The starting design is an 83-residue minibinder that lays its β-strands against a glyoxalase from an unclassified Alkalinema.

Target sequence: MTFSQPRLHSIKSEESIGIRYDSAWVTIAVTDLSGAQQFYQALFACEPSRVLPDRYVEFQLAGLRLGIYRPTKFPISASETSAIAALPQASMSLCFQVQDLDVTLAQLNQLQVPHDAVAIASHGREVYAYDPNGNRLIFYQPNAR

Starting binder sequence: MVTIKISPDQVEVWKGFNDKWWVRLRLEIDGTDYRILYARITEVRRDEDGRILLVRFDYFGYTLTVYRTEDGKLAVTIERDEQ

Binder F17 rests on the target helix bearing Q38, F39 and A42, while binder W22 and Y38 cover the area around target P114 and Y130 to P132. Binder R35 hydrogen-bonds to target A85, L87 and Q89, binder R40 forms a salt bridge with target D32, and binder F60 lies against target F74. Every statement about binding derives from a prediction, with structures and outcomes alike computed rather than measured.

## Variant 1

Swapping L to A at position 64 is predicted to diminish binding sharply. Binder L64 only grazes target L87, yet the variant cannot be placed reliably on the target. Leucine may therefore support the binder's own packing.

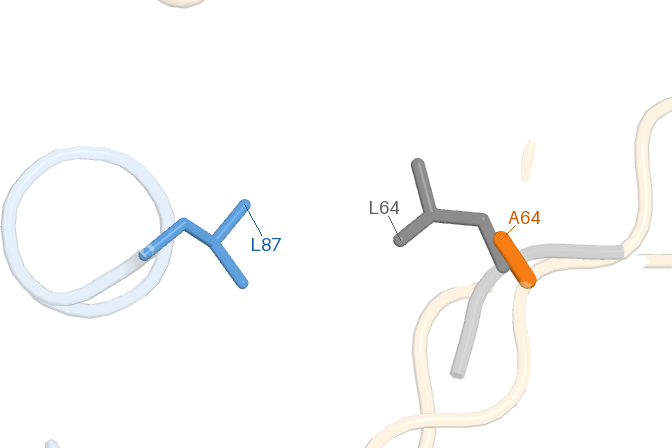
L to A at position 64 near target L87, with the old side chain gray, the new one orange and the target blue. Dashes in these pictures mark polar contacts in a single prediction; the text follows the consensus of the predictions, so the two can differ.

## Variant 2

With V to A at position 55, predicted affinity rises, and this becomes the baseline. Neither residue keeps a target contact from this site on strand 6, so the contacts leave the gain unexplained.

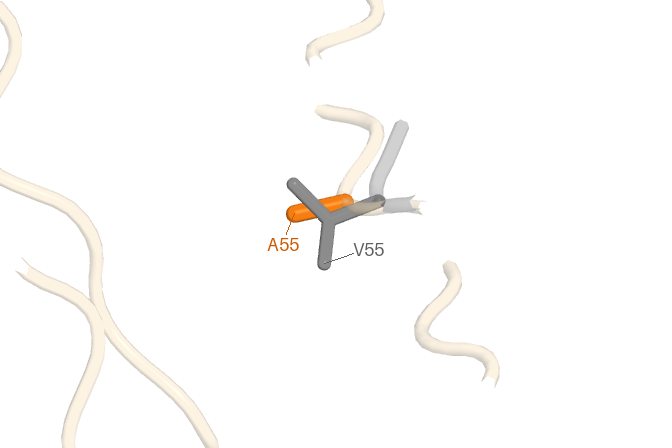
V to A at position 55, with no target residue close enough to draw.

## Variant 3

F to Y at position 60 brings a predicted loss. This binder loop residue still meets target F74 and P88, but trades packing against N133 to N135 for a hydrogen bond to N135. In this pose, the bond may not repay the lost packing.

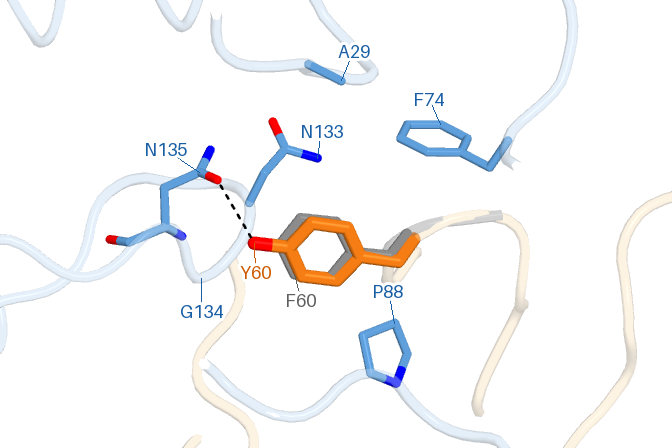
F to Y at position 60 among target F74, P88 and N133 to N135.

## Variant 4

Predicted binding is essentially unchanged by I to V at position 52, and the swap is not kept. Neither side chain in this binder loop engages the target consistently.

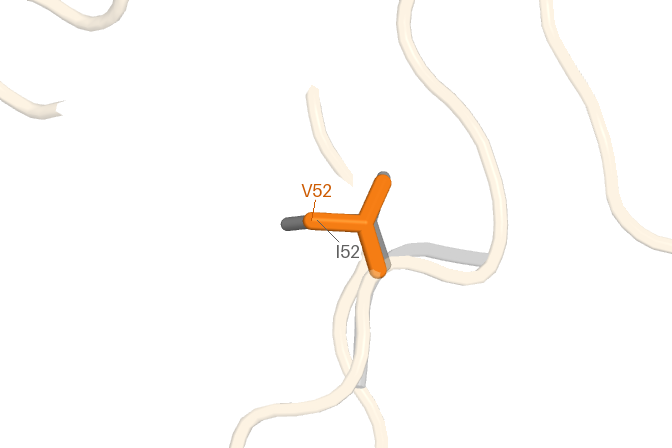
I to V at position 52, with no target residue within drawing range.

## Variant 5

The variant with L to F at position 64 is predicted to bind far more weakly. Baseline L64 touches target L87, whereas phenylalanine yields no dependable arrangement. Since alanine also fares badly, the site probably needs leucine's size and shape.

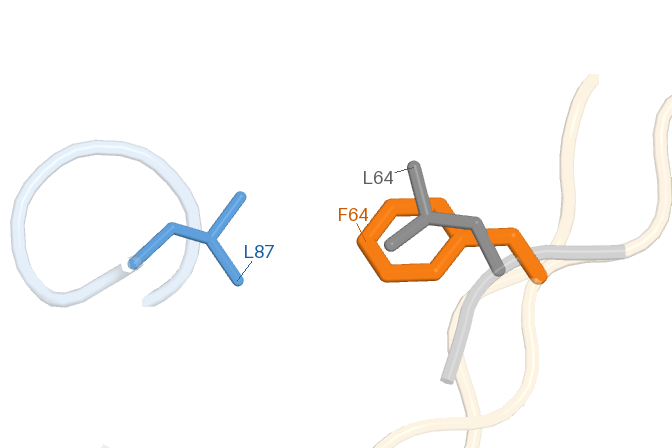
L to F at position 64 beside target L87.

## Variant 6

Together, I to L at position 4 and D to K at position 58 are predicted to diminish binding. Binder residue 4 still rests on target I84, and residue 58 still skims target T31. These unchanged contacts do not reveal whether altered branching or charge reversal is responsible.

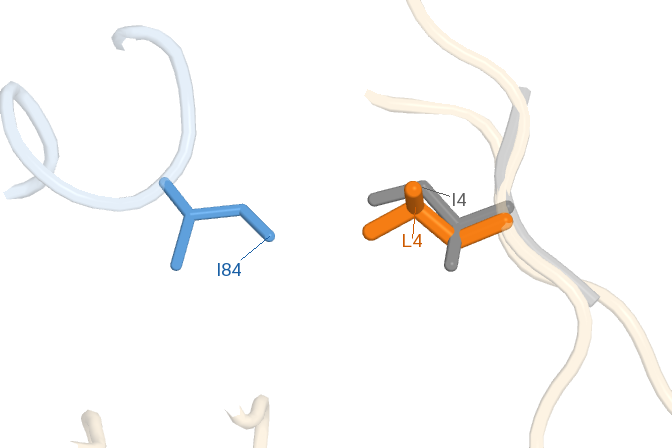
I to L at position 4 beside target I84.

## Variant 7

Predicted affinity falls steeply with E to K at position 28 and G to R at position 61. The original residues only brush target I84 and F74, respectively, and the variant has no reliable placement. Added positive charge or the loss of a flexible loop glycine could each contribute.

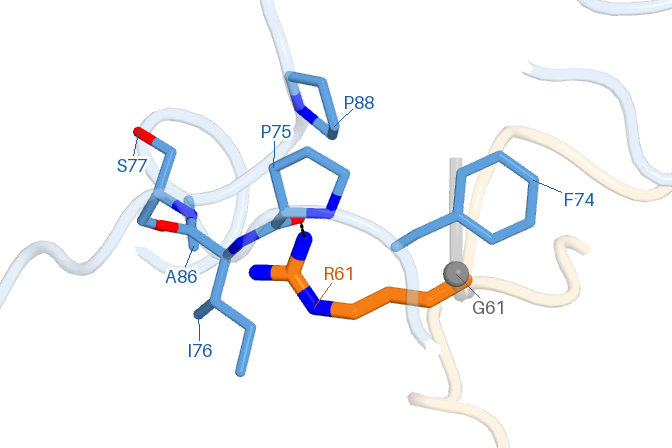
G to R at position 61 near target F74 to S77, A86 and P88.

## Variant 8

Combining F to N at position 17 with F to G at position 60 gives a large predicted loss. In the baseline, these rings cover separate target patches, one around F39 and L111 and one around F74 and P88. No convincing complex forms without them, plausibly because so much nonpolar surface is gone.

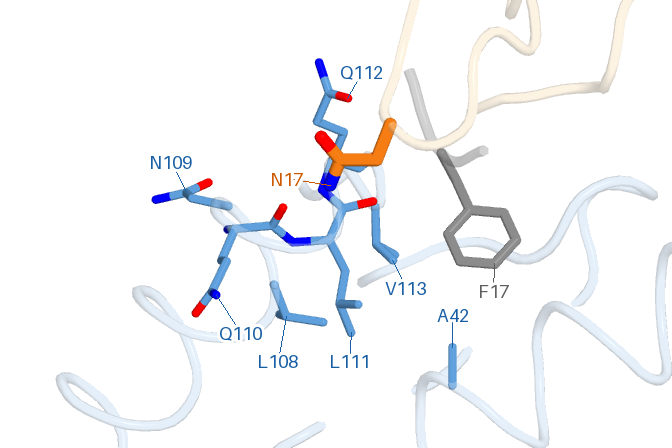
F to N at position 17, laid onto the earlier design's pose, near target A42, L111 and Q112.

## Variant 9

F to M at position 17 is predicted to diminish binding greatly. Binder F17 nestles against target Q38, F39, A42 and L111 and shares a backbone hydrogen bond with Q112. Methionine leaves the pose uncertain, suggesting that a flexible hydrophobic chain cannot replace the flat ring.

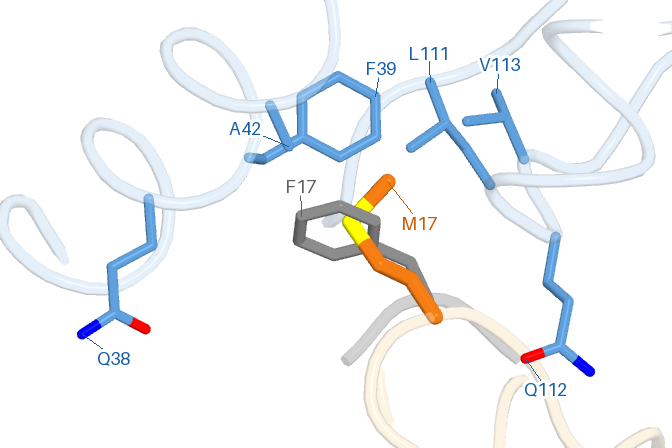
F to M at position 17 facing target Q38, F39, A42 and L111.

## Variant 10

With L to S at position 37 and L to A at position 64, predicted affinity falls sharply. Both leucines contact target L87 in the baseline, and the variant cannot be positioned with confidence. The swap at 64 is already costly alone, so serine's share is unknown.

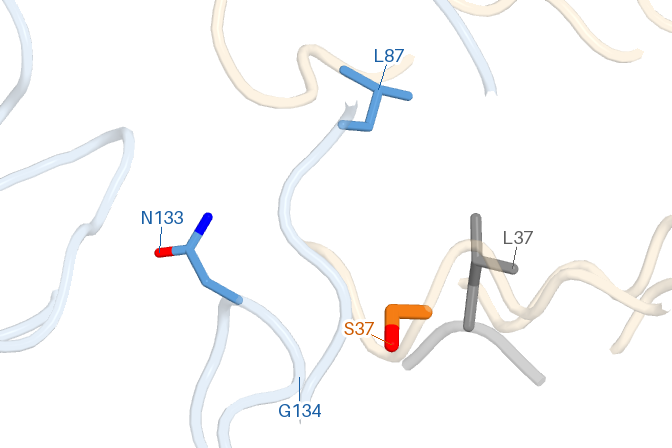
L to S at position 37 near target L87, N133 and G134.

## Variant 11

W to Y at position 22 is predicted to boost binding and joins V55A in the baseline. The smaller ring on strand 3 keeps target P132 but releases P114 and D131. Binder R35 gains packing against target I84 and A85, the backbone of binder I36 takes over hydrogen bonding to target Q89, and binder Y38 loses target P114 and D116. The gain may reflect this wider resettling.

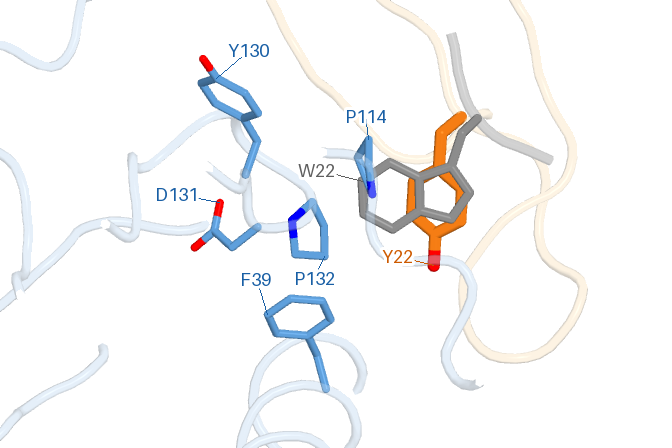
W to Y at position 22 near target F39, P114 and Y130 to P132.

## Variant 12

A large predicted loss follows R to Q at position 35 with Y to N at position 38. In the baseline, binder R35 hydrogen-bonds to the backbone of target A85 and L87, and binder Y38 covers target Y130, N133 and G134. The variant finds no trustworthy pose, perhaps because the shorter amides cannot reach, though their effects are not separated.

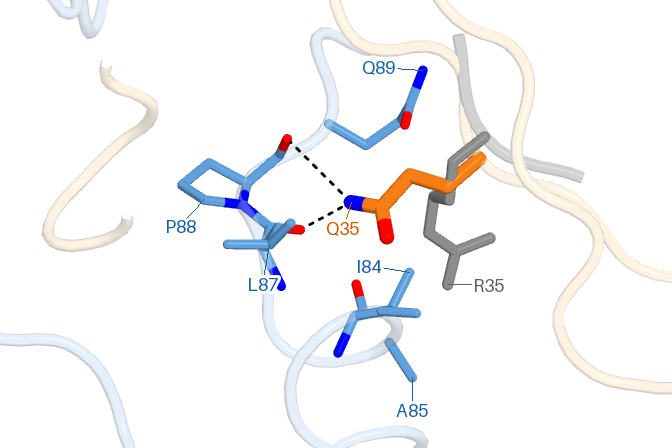
R to Q at position 35 near target I84, A85 and L87 to Q89.

## Variant 13

Carrying Y to W at position 38 and A to T at position 39, this variant is predicted to bind more tightly and becomes the baseline. Binder W38 keeps tyrosine's contacts with target Y130, N133 and G134. Binder residue 39 exchanges a backbone hydrogen bond with target P132 for a hydrogen bond to T31.

Elsewhere, binder M1, Y59 and Y62 gain contacts with target E80, T31 and A83, respectively, while binder I4, W14 and K15 lose theirs with target I84, P114 and Q112. The broader ring, the new hydroxyl or both could drive the gain.

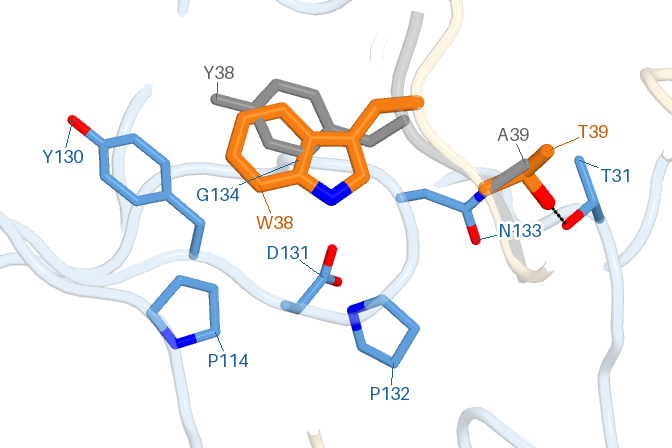
Y to W at position 38 and A to T at position 39 near target T31, P114 and Y130 to G134.

## Variant 14

G to A at position 16 is predicted to diminish binding severely. Binder G16 makes only glancing contact with target Q112, but alanine leaves no reliable complex. The methyl group may crowd the site or distort the strand carrying binder F17.

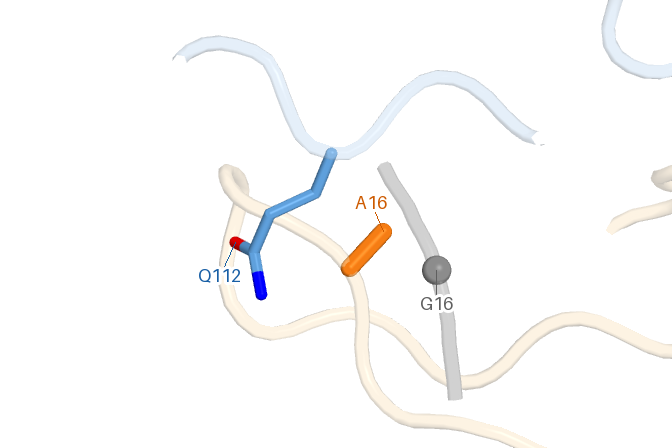
G to A at position 16 beside target Q112.

## Variant 15

On the present baseline, F to Y at position 60 leaves predicted affinity about level and is not adopted. Binder F60 now lies among target A29, V30, T31, P71, F74 and L87, and tyrosine retains all but A29. These changed surroundings may accommodate the hydroxyl better than those in variant 3.

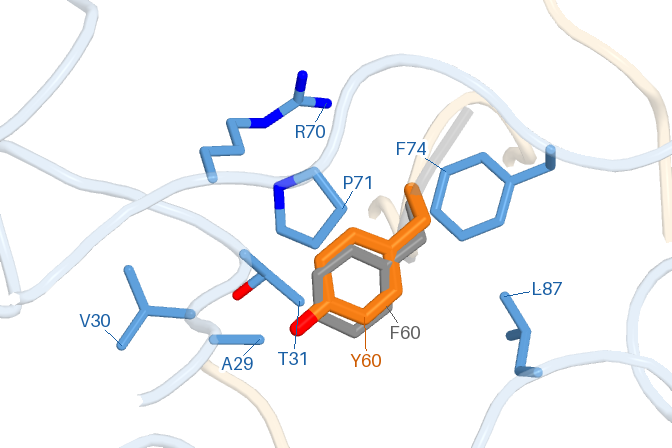
F to Y at position 60 among target A29 to T31, P71, F74 and L87.

## Variant 16

Predicted affinity falls far with I to V at position 36 and Y to L at position 59. Binder residue 36 stays at the fringe of target Q89, but L59 scarcely reaches target T31 and L87, which tyrosine covers. Binder I78 also loses target E80, while binder R80 gains target I76. Lost ring packing is a plausible cause, although neither swap is tested alone.

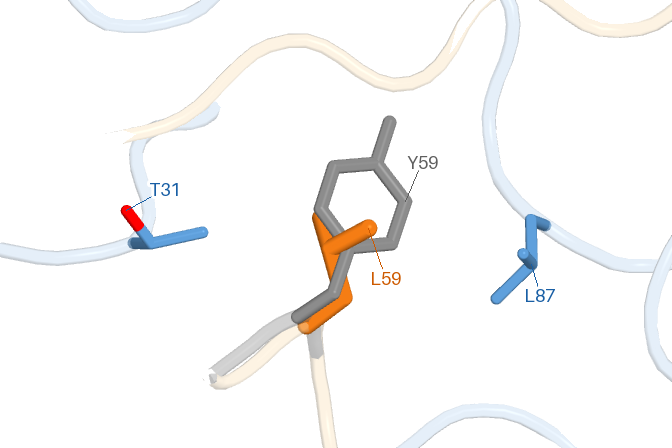
Y to L at position 59 near target T31 and L87.

## Variant 17

Pairing F to N at position 17 with W to N at position 38 produces a large predicted loss. Small polar groups replace the rings lying against target F39 and Y130, and no dependable pose remains. Both patches probably prefer broad nonpolar partners, but the individual costs are unresolved.

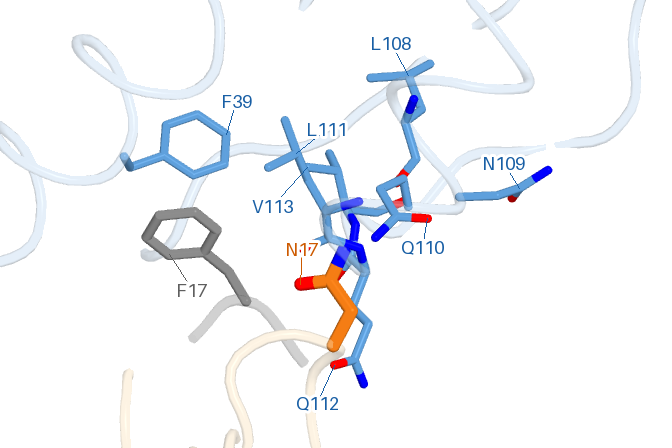
F to N at position 17, laid onto the earlier design's pose, near target F39, L111 and Q112.

## Variant 18

With W to R at position 38, the design is predicted to bind much more weakly. Arginine still lies along target Y130, N133 and G134, but the backbone hydrogen bond to N133 disappears. So do the bonds from binder F17 to target Q112 and from binder M1 to target E80, although binder I4, K15 and L37 gain contacts. A flexible, charged chain may seat this strand less well than a ring.

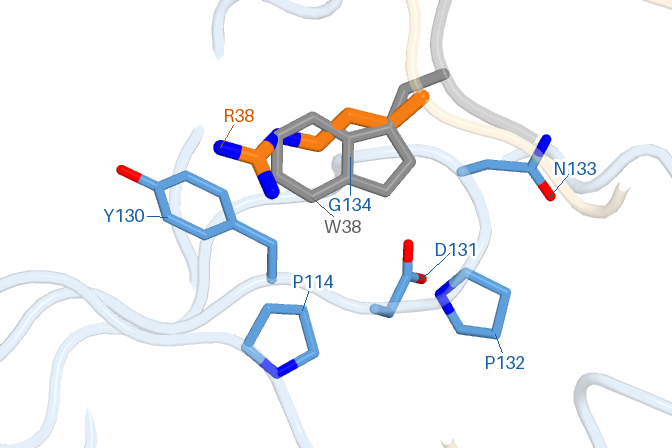
W to R at position 38 near target P114 and Y130 to G134.

## The resulting design

The best design is variant 13, which carries W22Y, Y38W, A39T and V55A. It is predicted to bind far more tightly than the start, through a confidently modelled interface.

Final binder sequence: MVTIKISPDQVEVWKGFNDKWYVRLRLEIDGTDYRILWTRITEVRRDEDGRILLARFDYFGYTLTVYRTEDGKLAVTIERDEQ

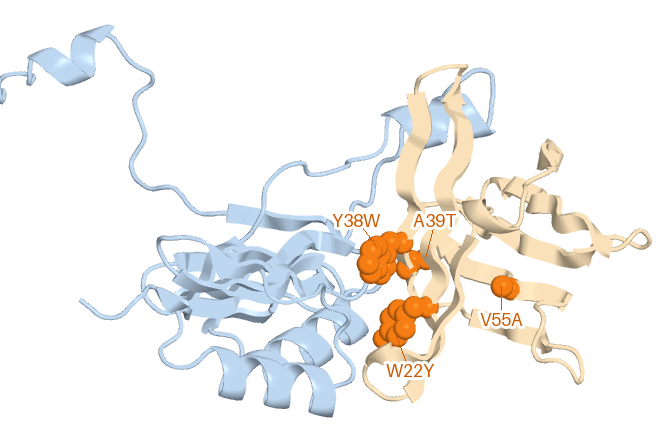
The whole final complex, with the target pale blue, the binder pale orange and side chains that differ from the start as orange spheres.

The predictions favor aromatic binder residues spread over several target patches: F17 against F39 and L111, W38 against Y130 and N133, and Y22 against P132. Around target T31 and L87, they favor binder Y59, on the evidence of a paired swap, with F or, in the final setting, Y at position 60. Modelled polar contacts join binder T39, introduced together with W38, to target T31, binder R35 to the backbone of target A85, and binder R40, never varied, to target D32.

In supporting roles, the predictions favor glycine at binder position 16, alanine at 55 and leucine at 64, despite little or no direct contact. They disfavor adding bulk at 16, shrinking or enlarging the side chain at 64, and replacing the rings at 17 and 38 with flexible, charged or small polar side chains.